Designing a nanobody against a molybdopterin synthase sulfur carrier subunit

The site on this alphaproteobacterial molybdopterin synthase sulfur carrier subunit is a patch of aromatic and aliphatic side chains bordered by acids and lysines. A binder has to cover the greasy center while accommodating charges of both signs around it.

Target sequence: MKIIYFSWVRERIGINHEIINLPKDINNIEKLLDFLSHKGSGYKDALSNKKVLKFSVNFEFVDITHKIKNDDEIAIFPPVTGG

Starting nanobody: QVQLVESGGGLVQAGGSLRLSCTASGRTFDNIIIAWFRQAPGKERDRVSAIFWDFDHSWYHDSVKGRFTISRDNAKNTVYLQMNSLKPEDTAVYYCAASAAGSESSSRYEKYWGQGTQVTVSS

The predicted pose of the binder on its target:
Amino acid sequence: MKIIYFSWVRERIGINHEIINLPKDINNIEKLLDFLSHKGSGYKDALSNKKVLKFSVNFEFVDITHKIKNDDEIAIFPPVTGG
Amino acid sequence: QVQLVESGGGLVQAGGSLRLSCTASGRTFDNIIIAWFRQAPGKERDRVSAIFWDFDHSWYHDSVKGRFTISRDNAKNTVYLQMNSLKPEDTAVYYCAASAAGSESSSRYEKYWGQGTQVTVSS
């Protein structure tokens, strides 16, 4: 699985992307966020307020309950106000 | 609410090039993905390329990688598809689509389509 971080999510985590092997028990976005949050303080800082985050799976916007697979590309980013 | 207008389609010989433009107007959104789709006669509409409006991240279908380049000019509210080394199998109506997250954080997503522009590649 490839995970891409944008904006202040990227800055707090400290990397722009990573490749992981998705654990078998992690099958949706919410569980993925919980897993990533345990990787370090930057992850916990960026991912703890799940309600402000936006997600895409393979360039499609999804909600936090969306199911995921190990071959998916995930993007995690904050809302970007228009202008 | 959001209107998309495609341009730049036409007739071209195999090996040639075209640049499609997709100009957006209407209200702004918090998060937008712009994509190019194509539909050949008798086939389903397929995604060719996509780009985040606010991030330097793009995607290409394997059939167009290395030949097509998606780009954006935010000042002009425009997304481009540069199509090089065109093949007869690239013949289709090309559609610009915008996927936008609504104001709510829930599962609602709005998709807007342009009118389409014909691309015909002759051998």

All structures and outcomes here are computed rather than measured, with binding effects predicted from modelled interfaces. Numbering is sequential along each chain, with no antibody scheme. Every mutation is in the nanobody and is made on the running best, initially the starting design.

Round 1 changes Asp54, a CDR2 residue resting against target Val80, to Glu. The ranking is essentially unchanged, so Asp stays. The longer acid only grazes target Phe6 and finds no charged partner.

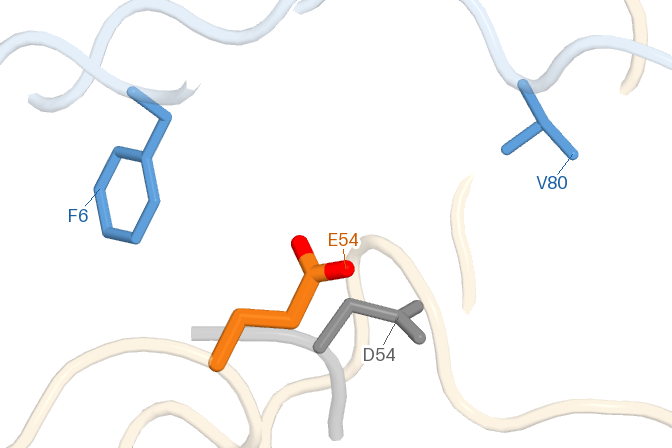
Asp54 to Glu near target Phe6 and Val80, with the old side chain gray, the new one orange and target residues blue. These views use one predicted model apiece and draw its polar contacts as dashes; the discussion ignores those that don't recur across predictions.

Round 2 changes Lys111 to Glu in CDR3, where the lysine forms a salt bridge with target Glu60. The calculation is indifferent, and Lys remains. Glu111 has no lasting contact and the pose shifts, suggesting that the bridge is dispensable or that the new pose compensates.

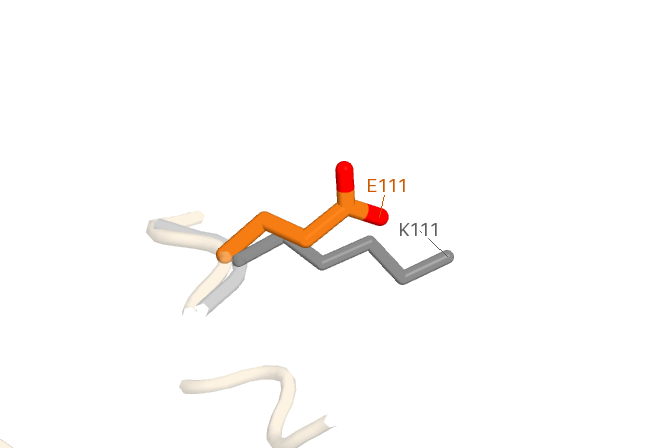
Lys111 to Glu, with the old binder overlaid on the new pose and no target residue close enough to draw.

Round 3 changes His57 to Arg in CDR2. The histidine lies against target Ile4, Phe6 and Phe59 and hydrogen bonds to Glu73. Predicted affinity rises, making this the running best. In a shifted pose, Arg57 touches target Ile4 and Phe59 and forms a salt bridge with Glu73. That charge pairing probably outweighs the repulsion from nearby target Lys2.

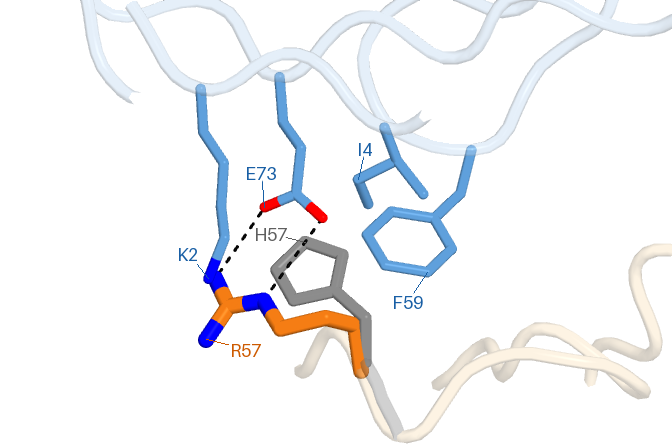
His57 to Arg among target Lys2, Ile4, Phe59 and Glu73, with the old binder overlaid on the new pose.

Round 4 combines Phe55 to Pro in CDR2 with Ser107 to Arg in CDR3. Phe55 covers target Ile4, Phe6, Asn16 and His17, while Ser107 just brushes Lys54. The pair is strongly disfavored by the calculation and dropped. Pro55 retains only target Phe6, and Arg107 finds no steady partner. Lost aromatic coverage is the likely cost, though the mutations are not separated.

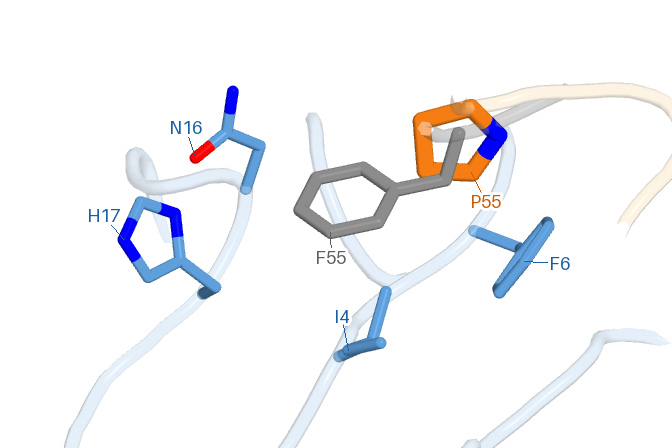
Phe55 to Pro beside target Ile4, Phe6, Asn16 and His17.

Round 5 changes Phe52 to Met in CDR2, replacing a ring nestled among target Ile4, Phe6, Phe59, Ala75 and Phe77. Predicted affinity falls sharply, and Phe is kept. Methionine reaches the target's phenylalanines but misses Ile4 and Ala75. A flexible chain apparently fills this space less well than a flat ring.

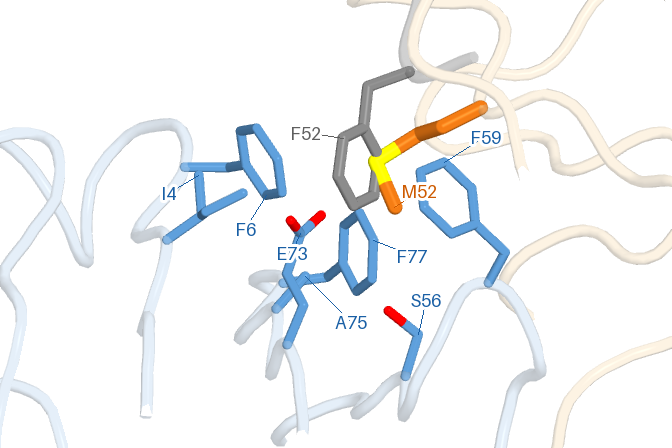
Phe52 to Met amid target Ile4, Phe6, Phe59, Ala75 and Phe77.

Round 6 changes Glu104, a CDR3 residue lying on target Val52 and Pro79, to Leu. The variant ranks worse and is set aside. Leucine keeps those contacts, but binder Gly102 loses its backbone hydrogen bond to target Val80. Glutamate may help position the loop, or suit the lysines in this part of the target.

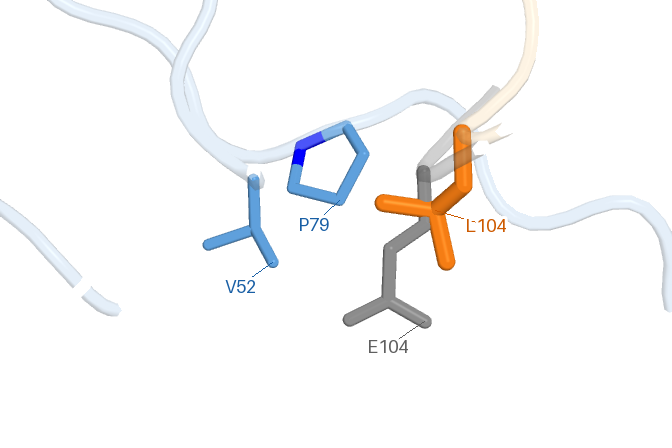
Glu104 to Leu against target Val52 and Pro79.

Round 7 pairs Asn31 to Phe in CDR1 with Ala101 to Pro in CDR3. Asn31 hydrogen bonds to target Ser7 and touches Phe77, and Ala101 meets target Lys54 and Phe61. The calculation disfavors the pair, so neither is kept. Pro101 holds alanine's contacts and adds target Val80, whereas Phe31 settles on nothing. This points tentatively to the lost asparagine.

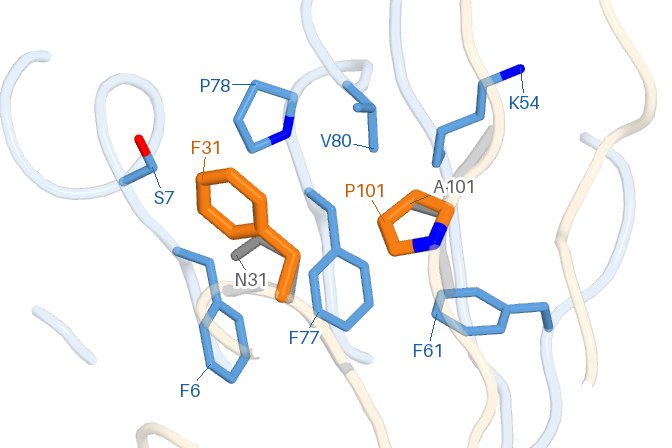
Asn31 to Phe and Ala101 to Pro, with target Ser7, Lys54, Phe61, Phe77 and Val80.

Round 8 changes Arg57 to Lys and Ser58 to Val in CDR2. Arg57 pairs with target Glu73 and touches Ile4 and Phe59, while Ser58 skims Phe59. Predicted affinity falls, and both are discarded. Lys57 preserves the salt bridge but loses target Ile4, and Val58 remains marginal. Arginine's broad, flat tip may fit better, although valine could share the blame.

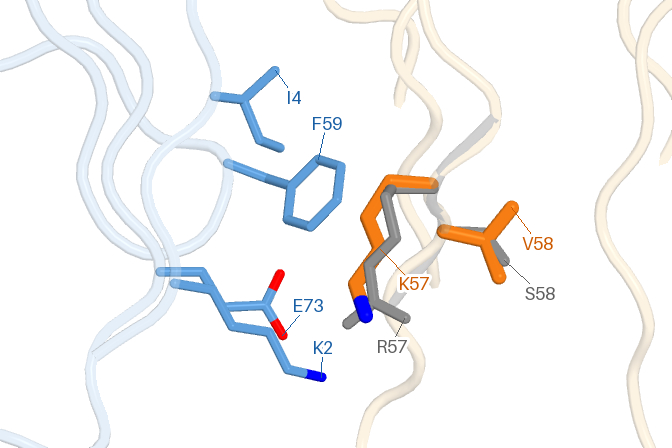
Arg57 to Lys and Ser58 to Val near target Lys2, Ile4, Phe59 and Glu73.

Round 9 tries Asn31 to Ile with Ser58 to Thr. The asparagine engages target Ser7 and Phe77, and the serine is only just within reach of Phe59. This design ranks far worse and is dropped. The model cannot place it reliably, so its contacts offer no explanation.

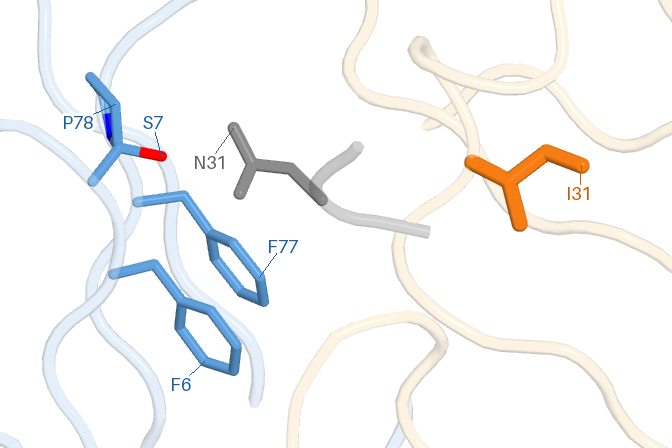
Asn31 to Ile, overlaid on the earlier design's pose, near target Phe6, Ser7, Phe77 and Pro78.

Round 10 brings Asp54 to Ala and Glu104 to Asn. Asp54 now sits against target Phe6, and Glu104 against Val52 and Pro79. The pair is disfavored by the calculation and not retained. Ala54 still meets target Phe6, but Asn104 gives up glutamate's contacts and merely grazes Lys54. Binder Gly102 and Ser103 lose their backbone hydrogen bonds to the target, so a disturbed CDR3 is a plausible cause.

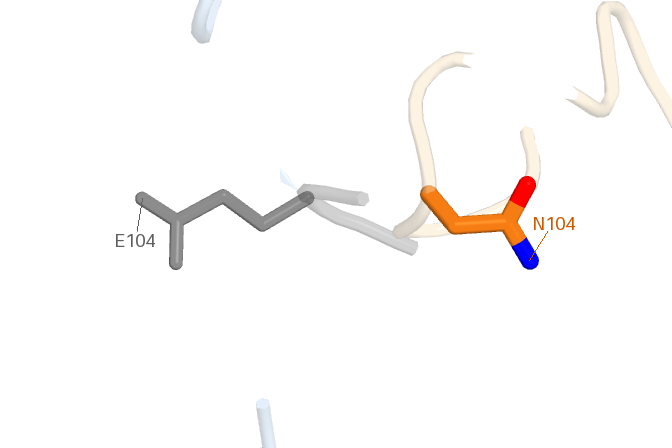
Glu104 to Asn, with the old binder overlaid on the new pose and no target residue near enough to show.

Round 11 combines Ile51 to Arg in CDR2 with Tyr109 to Ile in CDR3. Ile51 hardly reaches target Phe59, while Tyr109 leans on Phe61. Predicted affinity holds about level, and the running best stands. Both replacements reproduce the old contacts, suggesting that an aliphatic side chain can also serve against target Phe61.

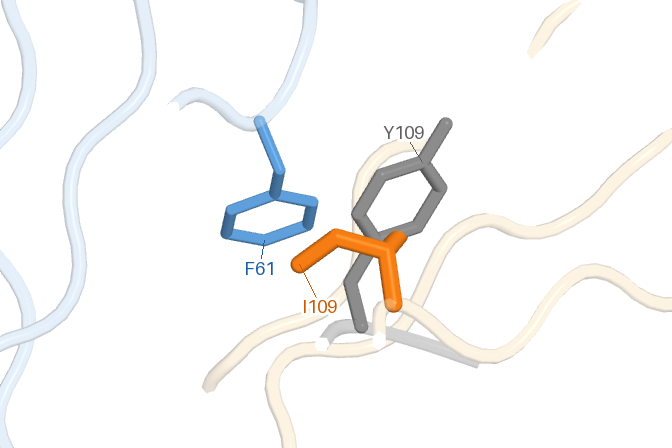
Tyr109 to Ile beside target Phe61.

Round 12 changes Phe52 to Tyr and Arg108 to Leu. Phe52 occupies the target's aromatic center, and Arg108, in CDR3, has no consistent contact. The calculation favors the pair, and both join the running best. Tyr52 keeps the ring's packing and adds a hydrogen bond to target Glu73, while Leu108 settles against target Val62 and Asp63. Either the hydroxyl or the added packing could explain the gain.

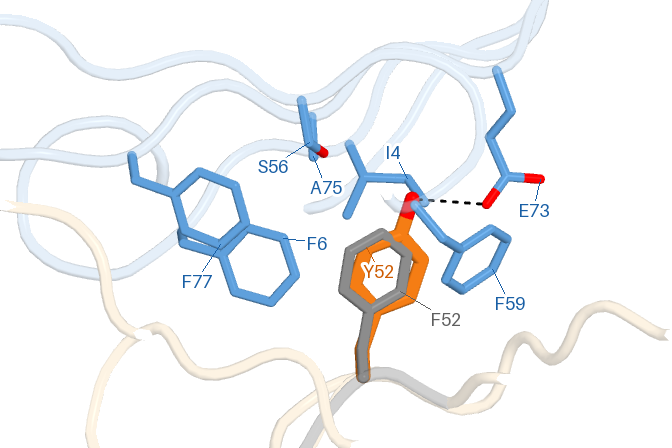
Phe52 to Tyr among target Ile4, Phe6, Phe59, Glu73, Ala75 and Phe77.

Round 13 tests Asn31 to Ile alone, at the contact with target Ser7 and Phe77. Predicted affinity drops steeply, so Asn stays. Ile31 makes no stable contact, its CDR1 neighbors pick up new ones, and binder Tyr52 loses packing against target Glu73 and Phe77. Asparagine's hydrogen bond probably anchors the loop, which would also fit rounds 7 and 9.

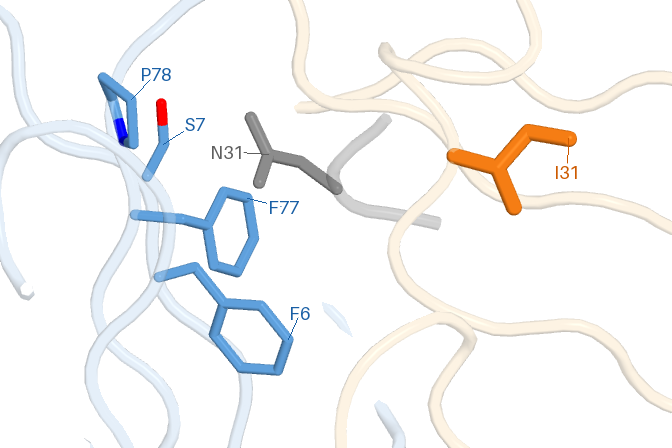
Asn31 to Ile near target Phe6, Ser7, Phe77 and Pro78.

Round 14 changes Glu104, still on target Val52 and Pro79, to Phe. It ranks worse and is not kept. The ring touches the same residues, so contacts explain little. Every replacement tried here removes the negative charge, which hints at a useful attraction to the target's lysines, although no salt bridge appears.

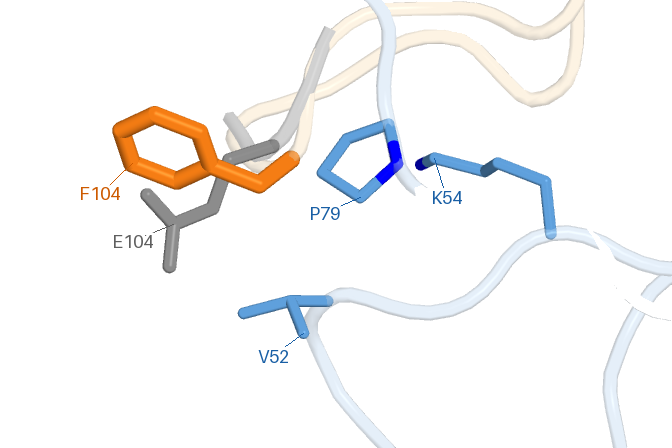
Glu104 to Phe beside target Val52, Lys54 and Pro79.

Round 15 changes Arg57 to Ile. The arginine now lies against target Lys2 while bridging to Glu73. The calculation heavily disfavors the change, and Arg remains. Ile57 touches only target Ile4, and binder Tyr52 switches its hydrogen bond from target Glu73 to Ser56. Relieving the repulsion from Lys2 apparently cannot repay the loss of both polar links to Glu73.

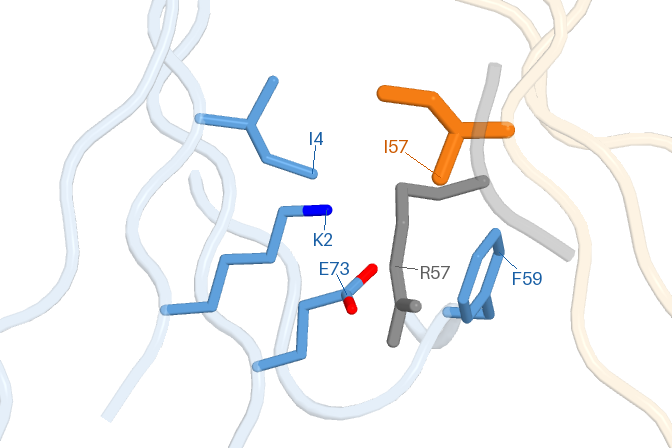
Arg57 to Ile among target Lys2, Ile4, Phe59 and Glu73.

Round 16 pairs Arg27 to Lys in CDR1 with Leu108 to Ala. Arg27 brushes target Gly82 and Gly83, and Leu108 rests on Val62 and Asp63. Predicted affinity falls, and both are dropped. Neither new residue holds a contact, and binder Tyr52 loses its hydrogen bond to target Glu73. Alanine is probably too short to replace leucine, though its effect is not isolated.

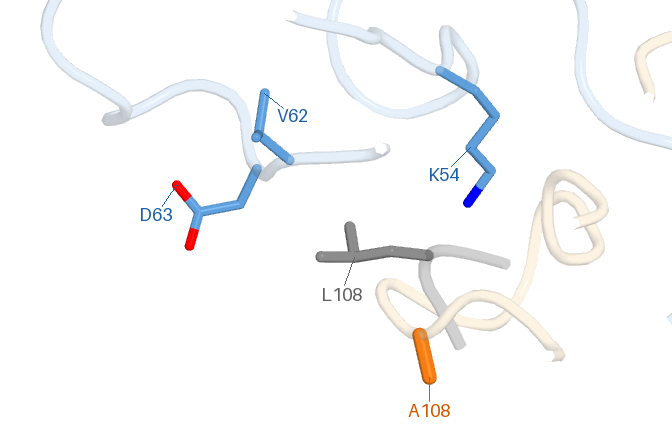
Leu108 to Ala near target Lys54, Val62 and Asp63.

Round 17 combines Ile32 to Ala in CDR1 with Ala101 to Pro. Ile32 has no regular target partner, while Ala101 touches target Lys54 and Phe61. The design ranks better and becomes the running best. Ala32 stays clear of the target, and Pro101 adds target Phe77 as binder Tyr52 lets go of it. Proline may add packing and stiffen CDR3, but it also appeared in round 7's disfavored pair, and Ala32 could contribute indirectly.

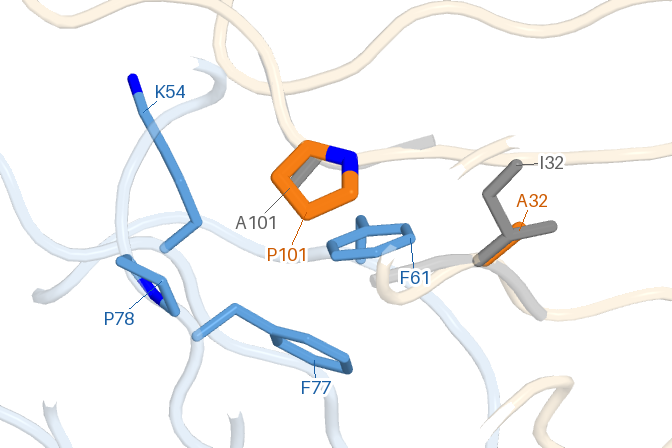
Ile32 to Ala and Ala101 to Pro, with target Lys54, Phe61, Phe77 and Pro78.

Round 18 changes Ile51, at the fringe of target Phe59, to Leu. The ranking scarcely moves, and Ile is retained. Leucine is equally peripheral, consistent with a position that contributes little to the interface.

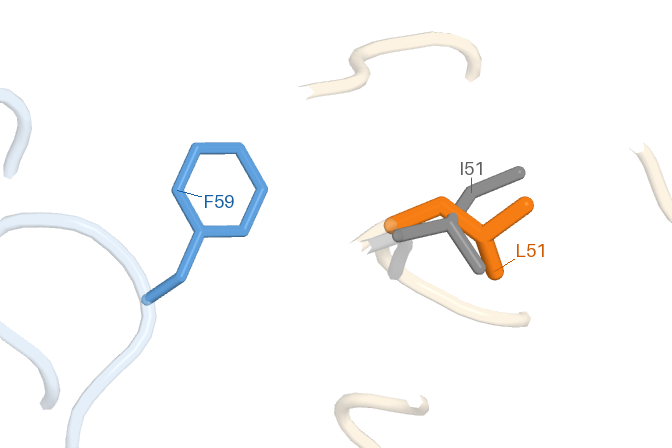
Ile51 to Leu near target Phe59.

The best design overall is that of round 17, carrying Ile32 to Ala, Phe52 to Tyr, His57 to Arg, Ala101 to Pro and Arg108 to Leu. It ranks far better than the start, and its interface is predicted with confidence.

Final nanobody: QVQLVESGGGLVQAGGSLRLSCTASGRTFDNAIIAWFRQAPGKERDRVSAIYWDFDRSWYHDSVKGRFTISRDNAKNTVYLQMNSLKPEDTAVYYCAASAPGSESSSLYEKYWGQGTQVTVSS

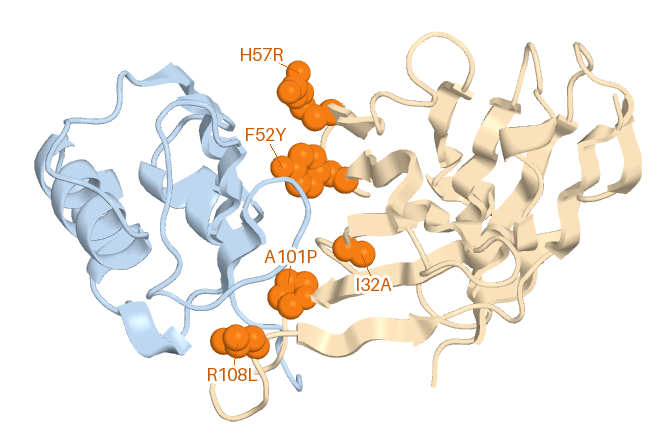
The final complex, with the target pale blue, the binder pale orange and side chains that differ from the start as orange spheres.

The predictions favor aromatic rings at binder positions 52 and 55 over target Ile4 and Phe6, with Tyr52 and Arg57 both engaging target Glu73. They also favor the small, polar Asn31 beside target Ser7, and Glu104 against target Val52 and Pro79. Binder Pro101 near target Phe61 and Phe77, Leu108 near target Asp63, and Ala32 belong to favored pairs, without individual proof. Binder Ile33, Arg47, Ala50 and Trp59 surround target Phe59 but remain untested, while positions 51, 109 and 111 tolerate the changes tried, and position 54 accepts Glu.

The calculations argue against removing the rings at binder positions 52 and 55, or putting hydrophobic residues at 31, 57 or 104. This target appears to want nonpolar cover at its center and specific polar partners around the rim.